Researcher: A methionine on one helix of holo-[acyl-carrier-protein] synthase offers a greasy patch in an otherwise heavily charged site. That enzyme is the target, and the binder is a nanobody.

Target sequence: MCYGEIMVLGIGIDIIEIARVERALERRGRLLERLFTSQEIAYCMDRGRPGASLAARFAAKEAVRKACSSVFPGEVLPWLHIEISMDNGRPMVNLLGNTALKADRNGIREVLVSLSHSREYACASALVLGDKV

Starting nanobody: QVQLQESGGGLVQPGGSLRLSCAASGFTFSGRWMYWVRQAPEKGLEWVSTIYGDTDSTYYKDSVKGRFTVSRDNAKNTLYLQMNSLKPEDAAQYYCATFSFSRGGFKYRGQGTQVTVSS

Predicted complex (target, then binder):
Amino acid sequence: MCYGEIMVLGIGIDIIEIARVERALERRGRLLERLFTSQEIAYCMDRGRPGASLAARFAAKEAVRKACSSVFPGEVLPWLHIEISMDNGRPMVNLLGNTALKADRNGIREVLVSLSHSREYACASALVLGDKV
Amino acid sequence: QVQLQESGGGLVQPGGSLRLSCAASGFTFSGRWMYWVRQAPEKGLEWVSTIYGDTDSTYYKDSVKGRFTVSRDNAKNTLYLQMNSLKPEDAAQYYCATFSFSRGGFKYRGQGTQVTVSS
Repeated sequence: MCYGEIMVLGIGIDIIEIARVERALERRGRLLERLFTSQEIAYCMDRGRPGASLAARFAAKEAVRKACSSVFPGEVLPWLHIEISMDNGRPMVNLLGNTALKADRNGIREVLVSLSHSREYACASALVLGDKV
Repeated sequence: QVQLQESGGGLVQPGGSLRLSCAASGFTFSGRWMYWVRQAPEKGLEWVSTIYGDTDSTYYKDSVKGRFTVSRDNAKNTLYLQMNSLKPEDAAQYYCATFSFSRGGFKYRGQGTQVTVSS
């Protein structure tokens, strides 16, 4: 195996009904800060429909968890360690805390994400890229 | 019937301070996400700050962080925005709003209070 070869280590997809996320957040207000970082909350609150933006990010976090499942067997990544940020309109994944350290040790070099929503549903896909170890 | 009424706006010099108040009625105020938005002439609504629940969960737009403080008094059903070190860029009509995640966009806001910053 050549050093520096990049492989797809995992893939994940998730779809969720926006209204279900909105109802959950309205019923359990503390859920918002348990699922999302302050940066994500600030960004989404500044959007035309905050609930849709939050639902898309929740789907992205689920997609990332699924994509990482083969790299982190038996582990559930904390929601707050998976941050969706924006760089010039492009969604980016930031792995935070101890998850970032574990990702590095396991050869993860990048996590790619794509998010979208319609009027009723939000969806996301994630690819985990890295070195086979 | 949800009702929100802002007050406390006015004219201040750059670097000055104002405290906005928002009186709320017609809904359970405690445990509710509340936020401040603002609108300058010829601009859309801009989110400023959000507070939830026990007053420990506060969030700010980057351009006001460190200068503005959101707070609430659940016994009086009142939301506050303390604005320090005001800049000309902060001049706008300020609205408080109760946040709903339901489809259909933003829910309720008041009539607003004007903040003017001039030398």

How do they meet?

Modeller: The methionine, target M45, lies against binder W47, F99 and F101, numbering each chain sequentially rather than by an antibody scheme. The binder's CDR3 hydrogen-bonds to target E26, its CDR2 to target E33, and its framework K61 pairs with target D46. Every structure and change in binding here is predicted, not measured.

Researcher: What is the impact of F106K on binding strength?

Modeller: Predicted binding falls sharply against the reference, meaning the best design so far. Binder F106, in CDR3, only grazes target M45, yet with lysine the model finds no reliable pose. A charge may be unwelcome beside that nonpolar patch.

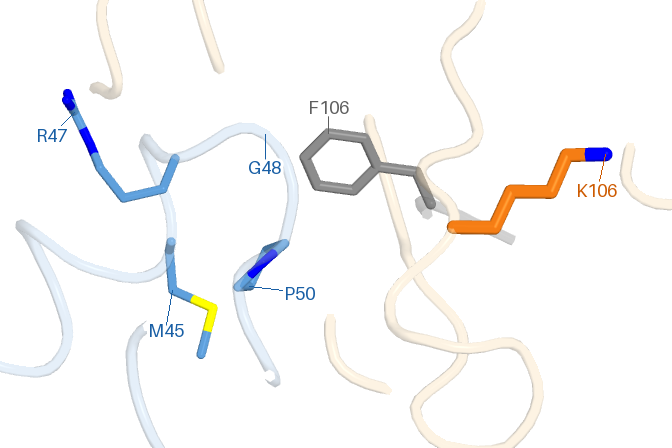
F106K near target M45 and P50, with the old side chain gray, the new one orange and target residues blue. Here and below, any dashes link polar atoms that lie close in one sampled model; only those that persist from model to model count as bonds in the text.

Researcher: True or false: the R103G+F106K variant and the reference bind about equally?

Modeller: False; the variant is predicted to bind worse. Binder R103, also in CDR3, has no lasting contact, F106 is again taken from beside target M45, and the pose is uncertain. The drop is smaller than with F106K alone, so removing one positive charge may partly offset adding another.

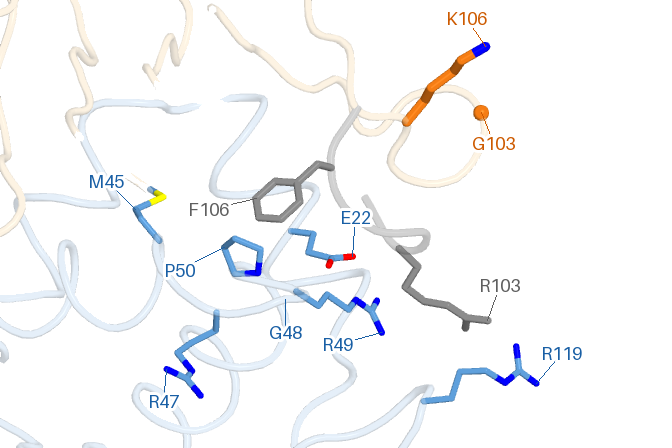
R103G+F106K laid onto the earlier pose, near target E22, M45 and R49.

Researcher: In what direction, if any, would R32S+S102T move binding?

Modeller: Upward, in the prediction, so this becomes the reference. Binder position 32, in CDR1, makes no stable contact either way. In CDR3, serine's backbone hydrogen bond to target E26 gives way to threonine resting against target E22, R23 and E26. The extra methyl plausibly improves the fit, but neither substitution can be credited alone.

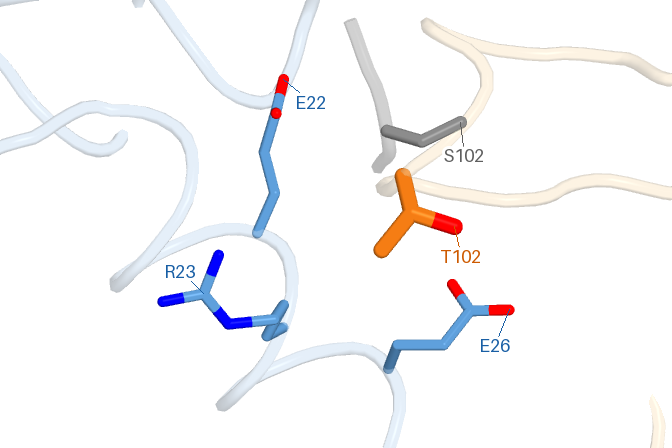
S102T beside target E22, R23 and E26.

Researcher: How does F101L affect binding strength?

Modeller: Computed binding drops steeply. The binder's F101 ring nestles among target E22, L25, L32, M45 and L54, while its backbone bonds to target E26. Leucine gives no dependable pose, perhaps because it fills this largely hydrophobic pocket less fully.

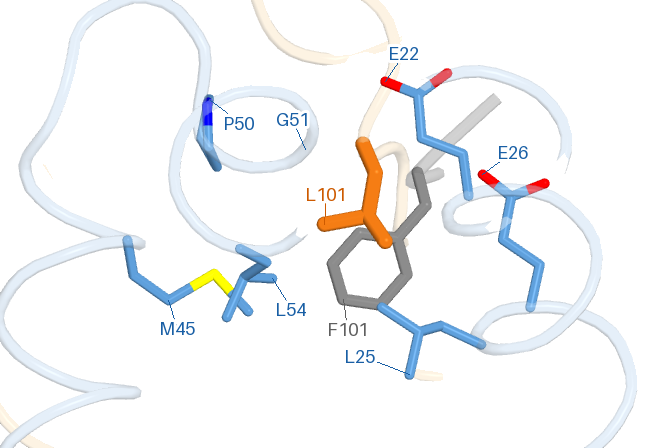
F101L among target E22, L25, M45 and L54.

Researcher: Suppose I claim S100G+F101L binds about as well as the reference.

Modeller: False; it is predicted to bind far worse. Besides the ring, it removes the binder S100 hydroxyl, a hydrogen-bond partner of target E26, and no clear pose emerges. F101L is already very costly alone, so the glycine's share is unknown.

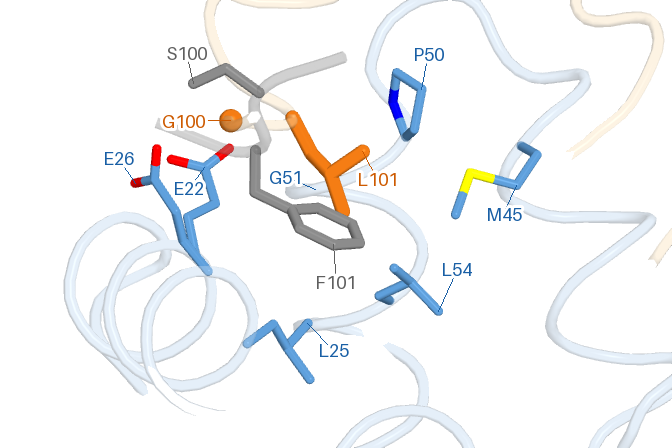
S100G+F101L near target L25, E26 and L54.

Researcher: Which way, if any, does Y59F move binding?

Modeller: Predicted binding stays about level, and the reference stands. Binder Y59, in CDR2, hydrogen-bonds to target E33 and leans on target I41. Phenylalanine loses the bond but lies against target S38 and I41, while binder F101 leaves target L32. The hydroxyl seems dispensable here, possibly because binder S57 also bonds to that glutamate.

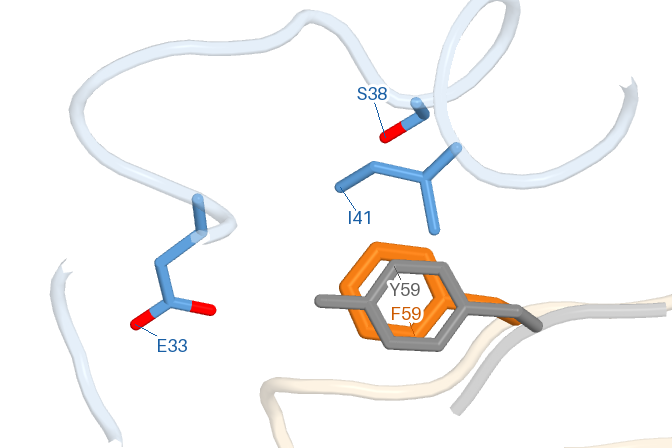
Y59F beside target E33, S38 and I41.

Researcher: What does T102K do to binding strength?

Modeller: It greatly reduces predicted binding. The binder's threonine fits against target E22, R23 and E26, whereas the lysine variant cannot be placed with confidence. Two glutamates might seem to invite lysine, but its long, positive side chain may sit poorly beside the arginine.

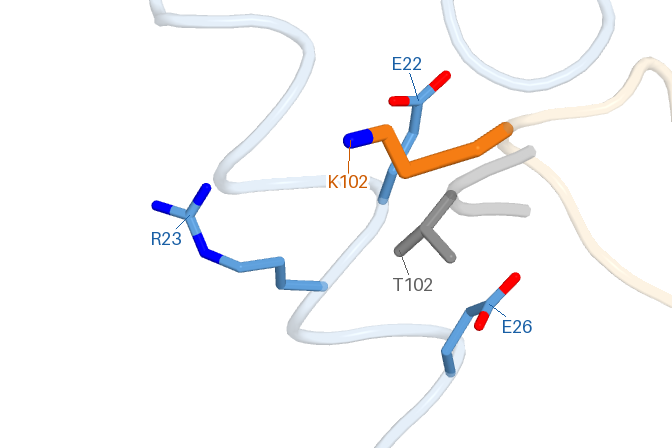
T102K beside target E22, R23 and E26.

Researcher: G104I and the reference bind about equally: true or false?

Modeller: False; the variant is modelled as weaker. Binder G104, in CDR3, skims target G48, R49 and P50, while isoleucine skims target E22 and R49. Binder F101 also trades packing with target L32 for E26. A branched residue may disturb a loop shape that glycine permits.

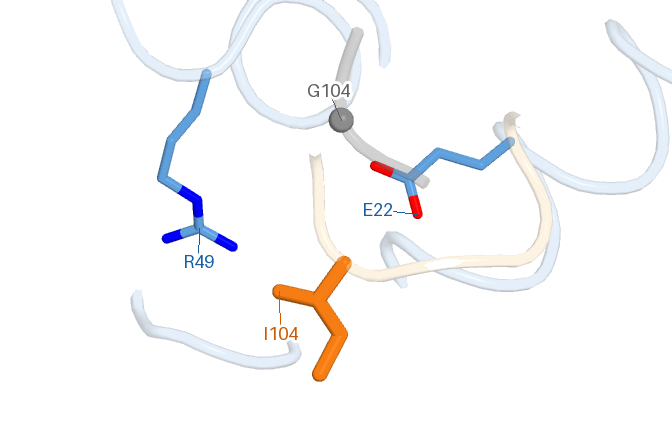
G104I near target E22 and R49, with the old binder laid onto the new pose.

Researcher: Where, if anywhere, would F101Y take binding?

Modeller: Far downward, by prediction. Binder F101 lies against target L25, L32 and L54, and with tyrosine no trustworthy pose remains. The only addition is a hydroxyl, which probably lacks room or a polar partner among those leucines.

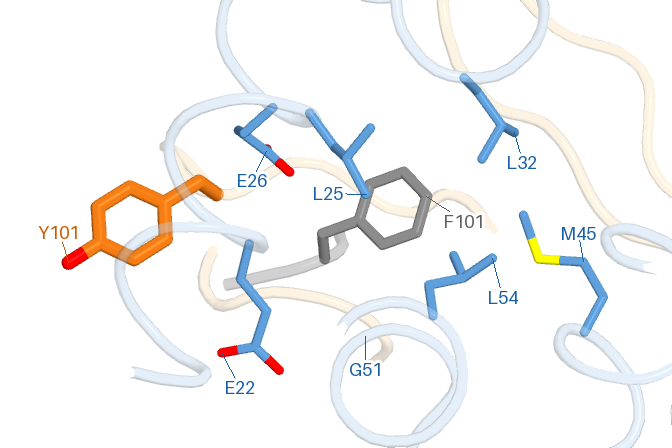
F101Y laid onto the earlier pose, among target L25, L32 and L54.

Researcher: What is the effect of Y59I+F101N?

Modeller: Expected binding decreases greatly. The binder gives up one ring at target E33 and I41 and another in the pocket around target L25, leaving the pose unresolved. Polar asparagine seems ill suited to that pocket, though this variant cannot separate the two effects.

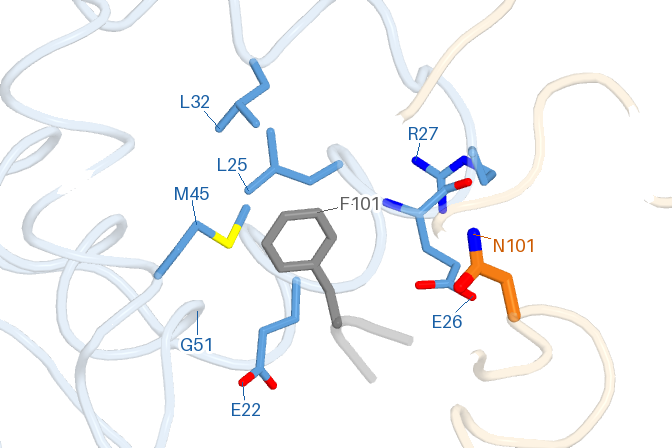
F101N laid onto the earlier pose, near target L25, L32 and M45.

Researcher: Is it true that Y52I and the reference bind about equally?

Modeller: No; the variant is predicted to bind better and becomes the reference. Binder Y52, in CDR2, rests on target G29, whereas isoleucine just brushes target L32. The gains are next door: binder D54 now lies against target G29 and bonds to its backbone, and binder T55 bonds to target E33. Removing the bulky ring apparently lets the loop settle closer.

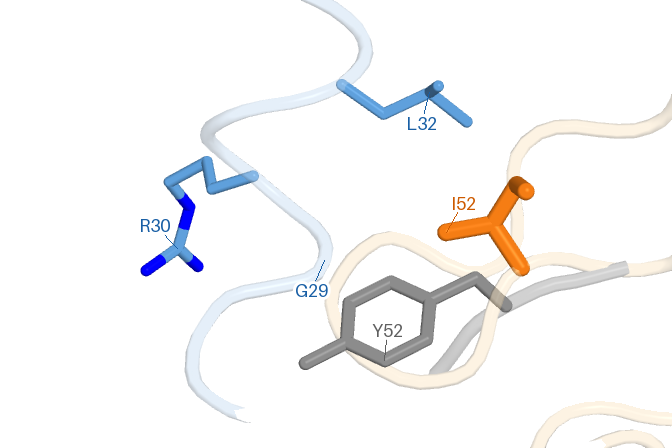
Y52I near target G29, R30 and L32.

Researcher: In what direction, if any, does T55K shift binding?

Modeller: Downward, in the model. Binder T55 touches target R30 and hydrogen-bonds to target E33, while lysine holds no contact. Binder D54 gains a salt bridge to target R30 but loses its hold on target G29. The new charge pair seems not to repay the lost close fit.

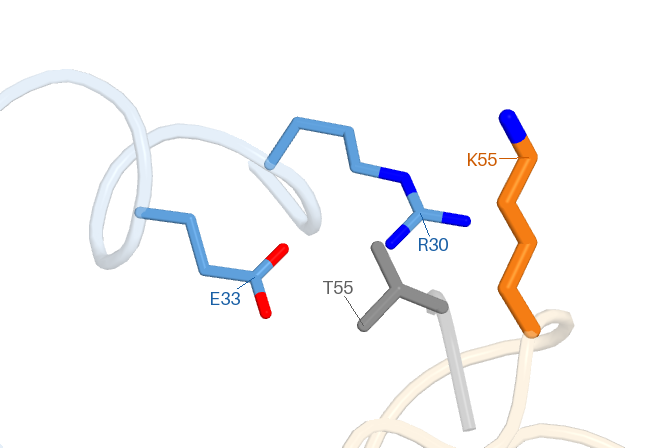
T55K beside target R30 and E33.

Researcher: What impact does Y35N have?

Modeller: Predicted binding increases greatly, making this the reference. Binder Y35, in CDR1, presses on target M45, which asparagine hardly reaches. Meanwhile binder T55 gains packing with target G29 and E33, and binder F101 with target P50. The tyrosine may have been propping the surfaces apart.

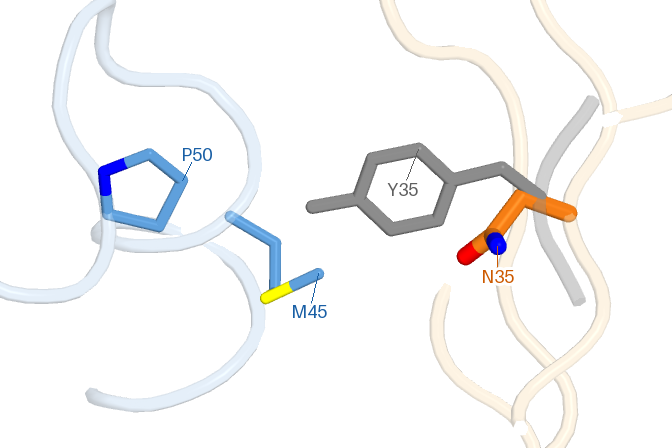
Y35N near target M45 and P50.

Researcher: True or false: T102H binds about as well as the reference?

Modeller: True, as predicted, and threonine stays. Binder T102 touches target E22, R23 and E26, with a backbone bond to the last. Histidine keeps only the E26 contacts but adds another hydrogen bond there, which may balance the loss.

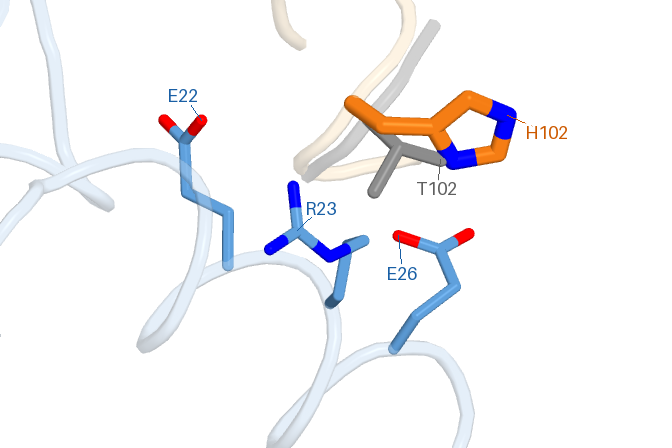
T102H beside target E22, R23 and E26.

Researcher: On this reference, which way, if any, would F101Y move binding?

Modeller: Steeply downward, the model says. Binder F101 contacts target E22, L25, P50, G51 and L54. Tyrosine keeps the backbone bond to target E26 but lies against target E22 and R23, and the pose shifts. Binder W33 and I52 gain contacts, while D54 loses its bonds to the backbone of target G29 and R30. The pocket appears to reject the hydroxyl, with effects reaching CDR2.

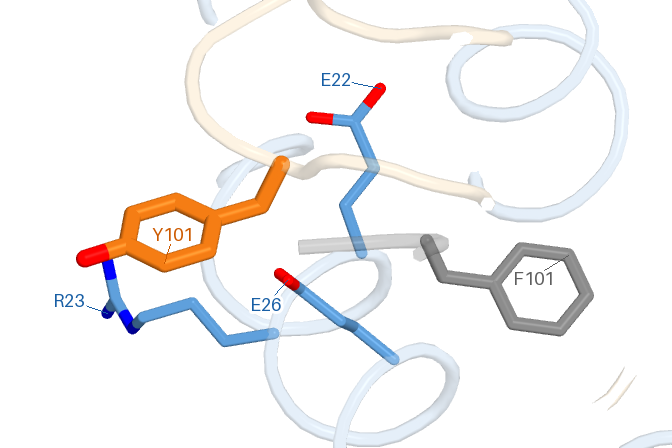
F101Y near target E22, R23 and E26, with the old binder laid onto the new pose.

Researcher: And what is the impact of F101L on this reference?

Modeller: Computed binding decreases. Leucine keeps most of the ring's contacts but misses target G51, while binder T50 picks up target M45. The penalty is milder than before, perhaps because the surrounding interface now holds the pose.

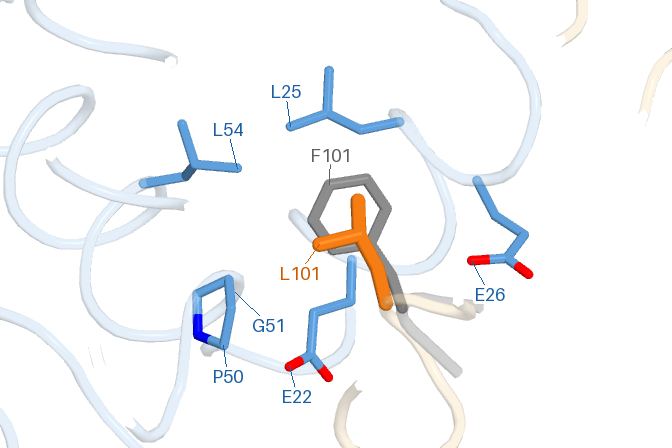
F101L among target L25, P50, G51 and L54.

Researcher: My claim is that D54N+Y59Q and the reference bind about equally.

Modeller: False; the variant is predicted to bind far worse. Binder D54 lies against target R28 and G29 and bonds to the backbone of target G29 and R30, while asparagine keeps none of this. Binder Q59 retains tyrosine's partners, target E33, S38 and I41. Binder T55 loses target E33, and at target D46 binder K61 loses packing as W47 gains a backbone bond. Aspartate suits the free backbone amides at a helix's start, which casts suspicion on D54N, but neither substitution is isolated.

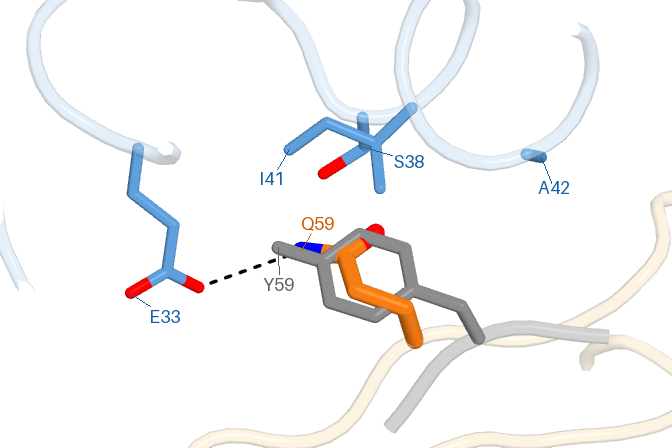
Y59Q beside target E33, S38 and I41.

Researcher: Which design is best overall?

Modeller: The one carrying R32S+Y35N+Y52I+S102T, predicted to bind far better than the start, with a confidently modelled interface.

Its sequence: QVQLQESGGGLVQPGGSLRLSCAASGFTFSGSWMNWVRQAPEKGLEWVSTIIGDTDSTYYKDSVKGRFTVSRDNAKNTLYLQMNSLKPEDAAQYYCATFSFTRGGFKYRGQGTQVTVSS

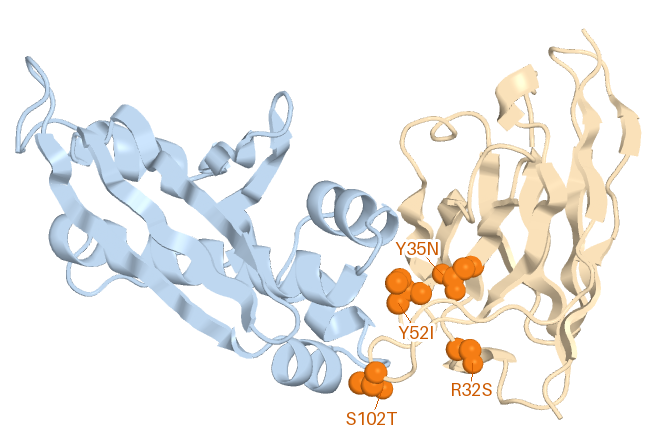
The final complex, with the target pale blue, the binder pale orange and side chains that differ from the start as orange spheres.

Researcher: What does this target want from a binder?

Modeller: The predictions favor phenylalanine at binder position 101, in the pocket by target L25 and L54, flanked by S100 and a threonine or histidine at 102 to engage target E26. In CDR2 they favor short polar side chains, with D54 on the backbone of target G29 and R30, and T55 and S57 at target E33. Tyrosine or phenylalanine at binder position 59 covers target I41. Binder W47, F99 and F106 surround target M45, and binder K61 pairs with target D46.

At binder positions 35 and 52 they prefer asparagine and isoleucine to tyrosine, apparently because less bulk lets other residues close in. They disfavor lysine at binder positions 55, 102 and 106, isoleucine in place of G104, and leucine or tyrosine in place of F101.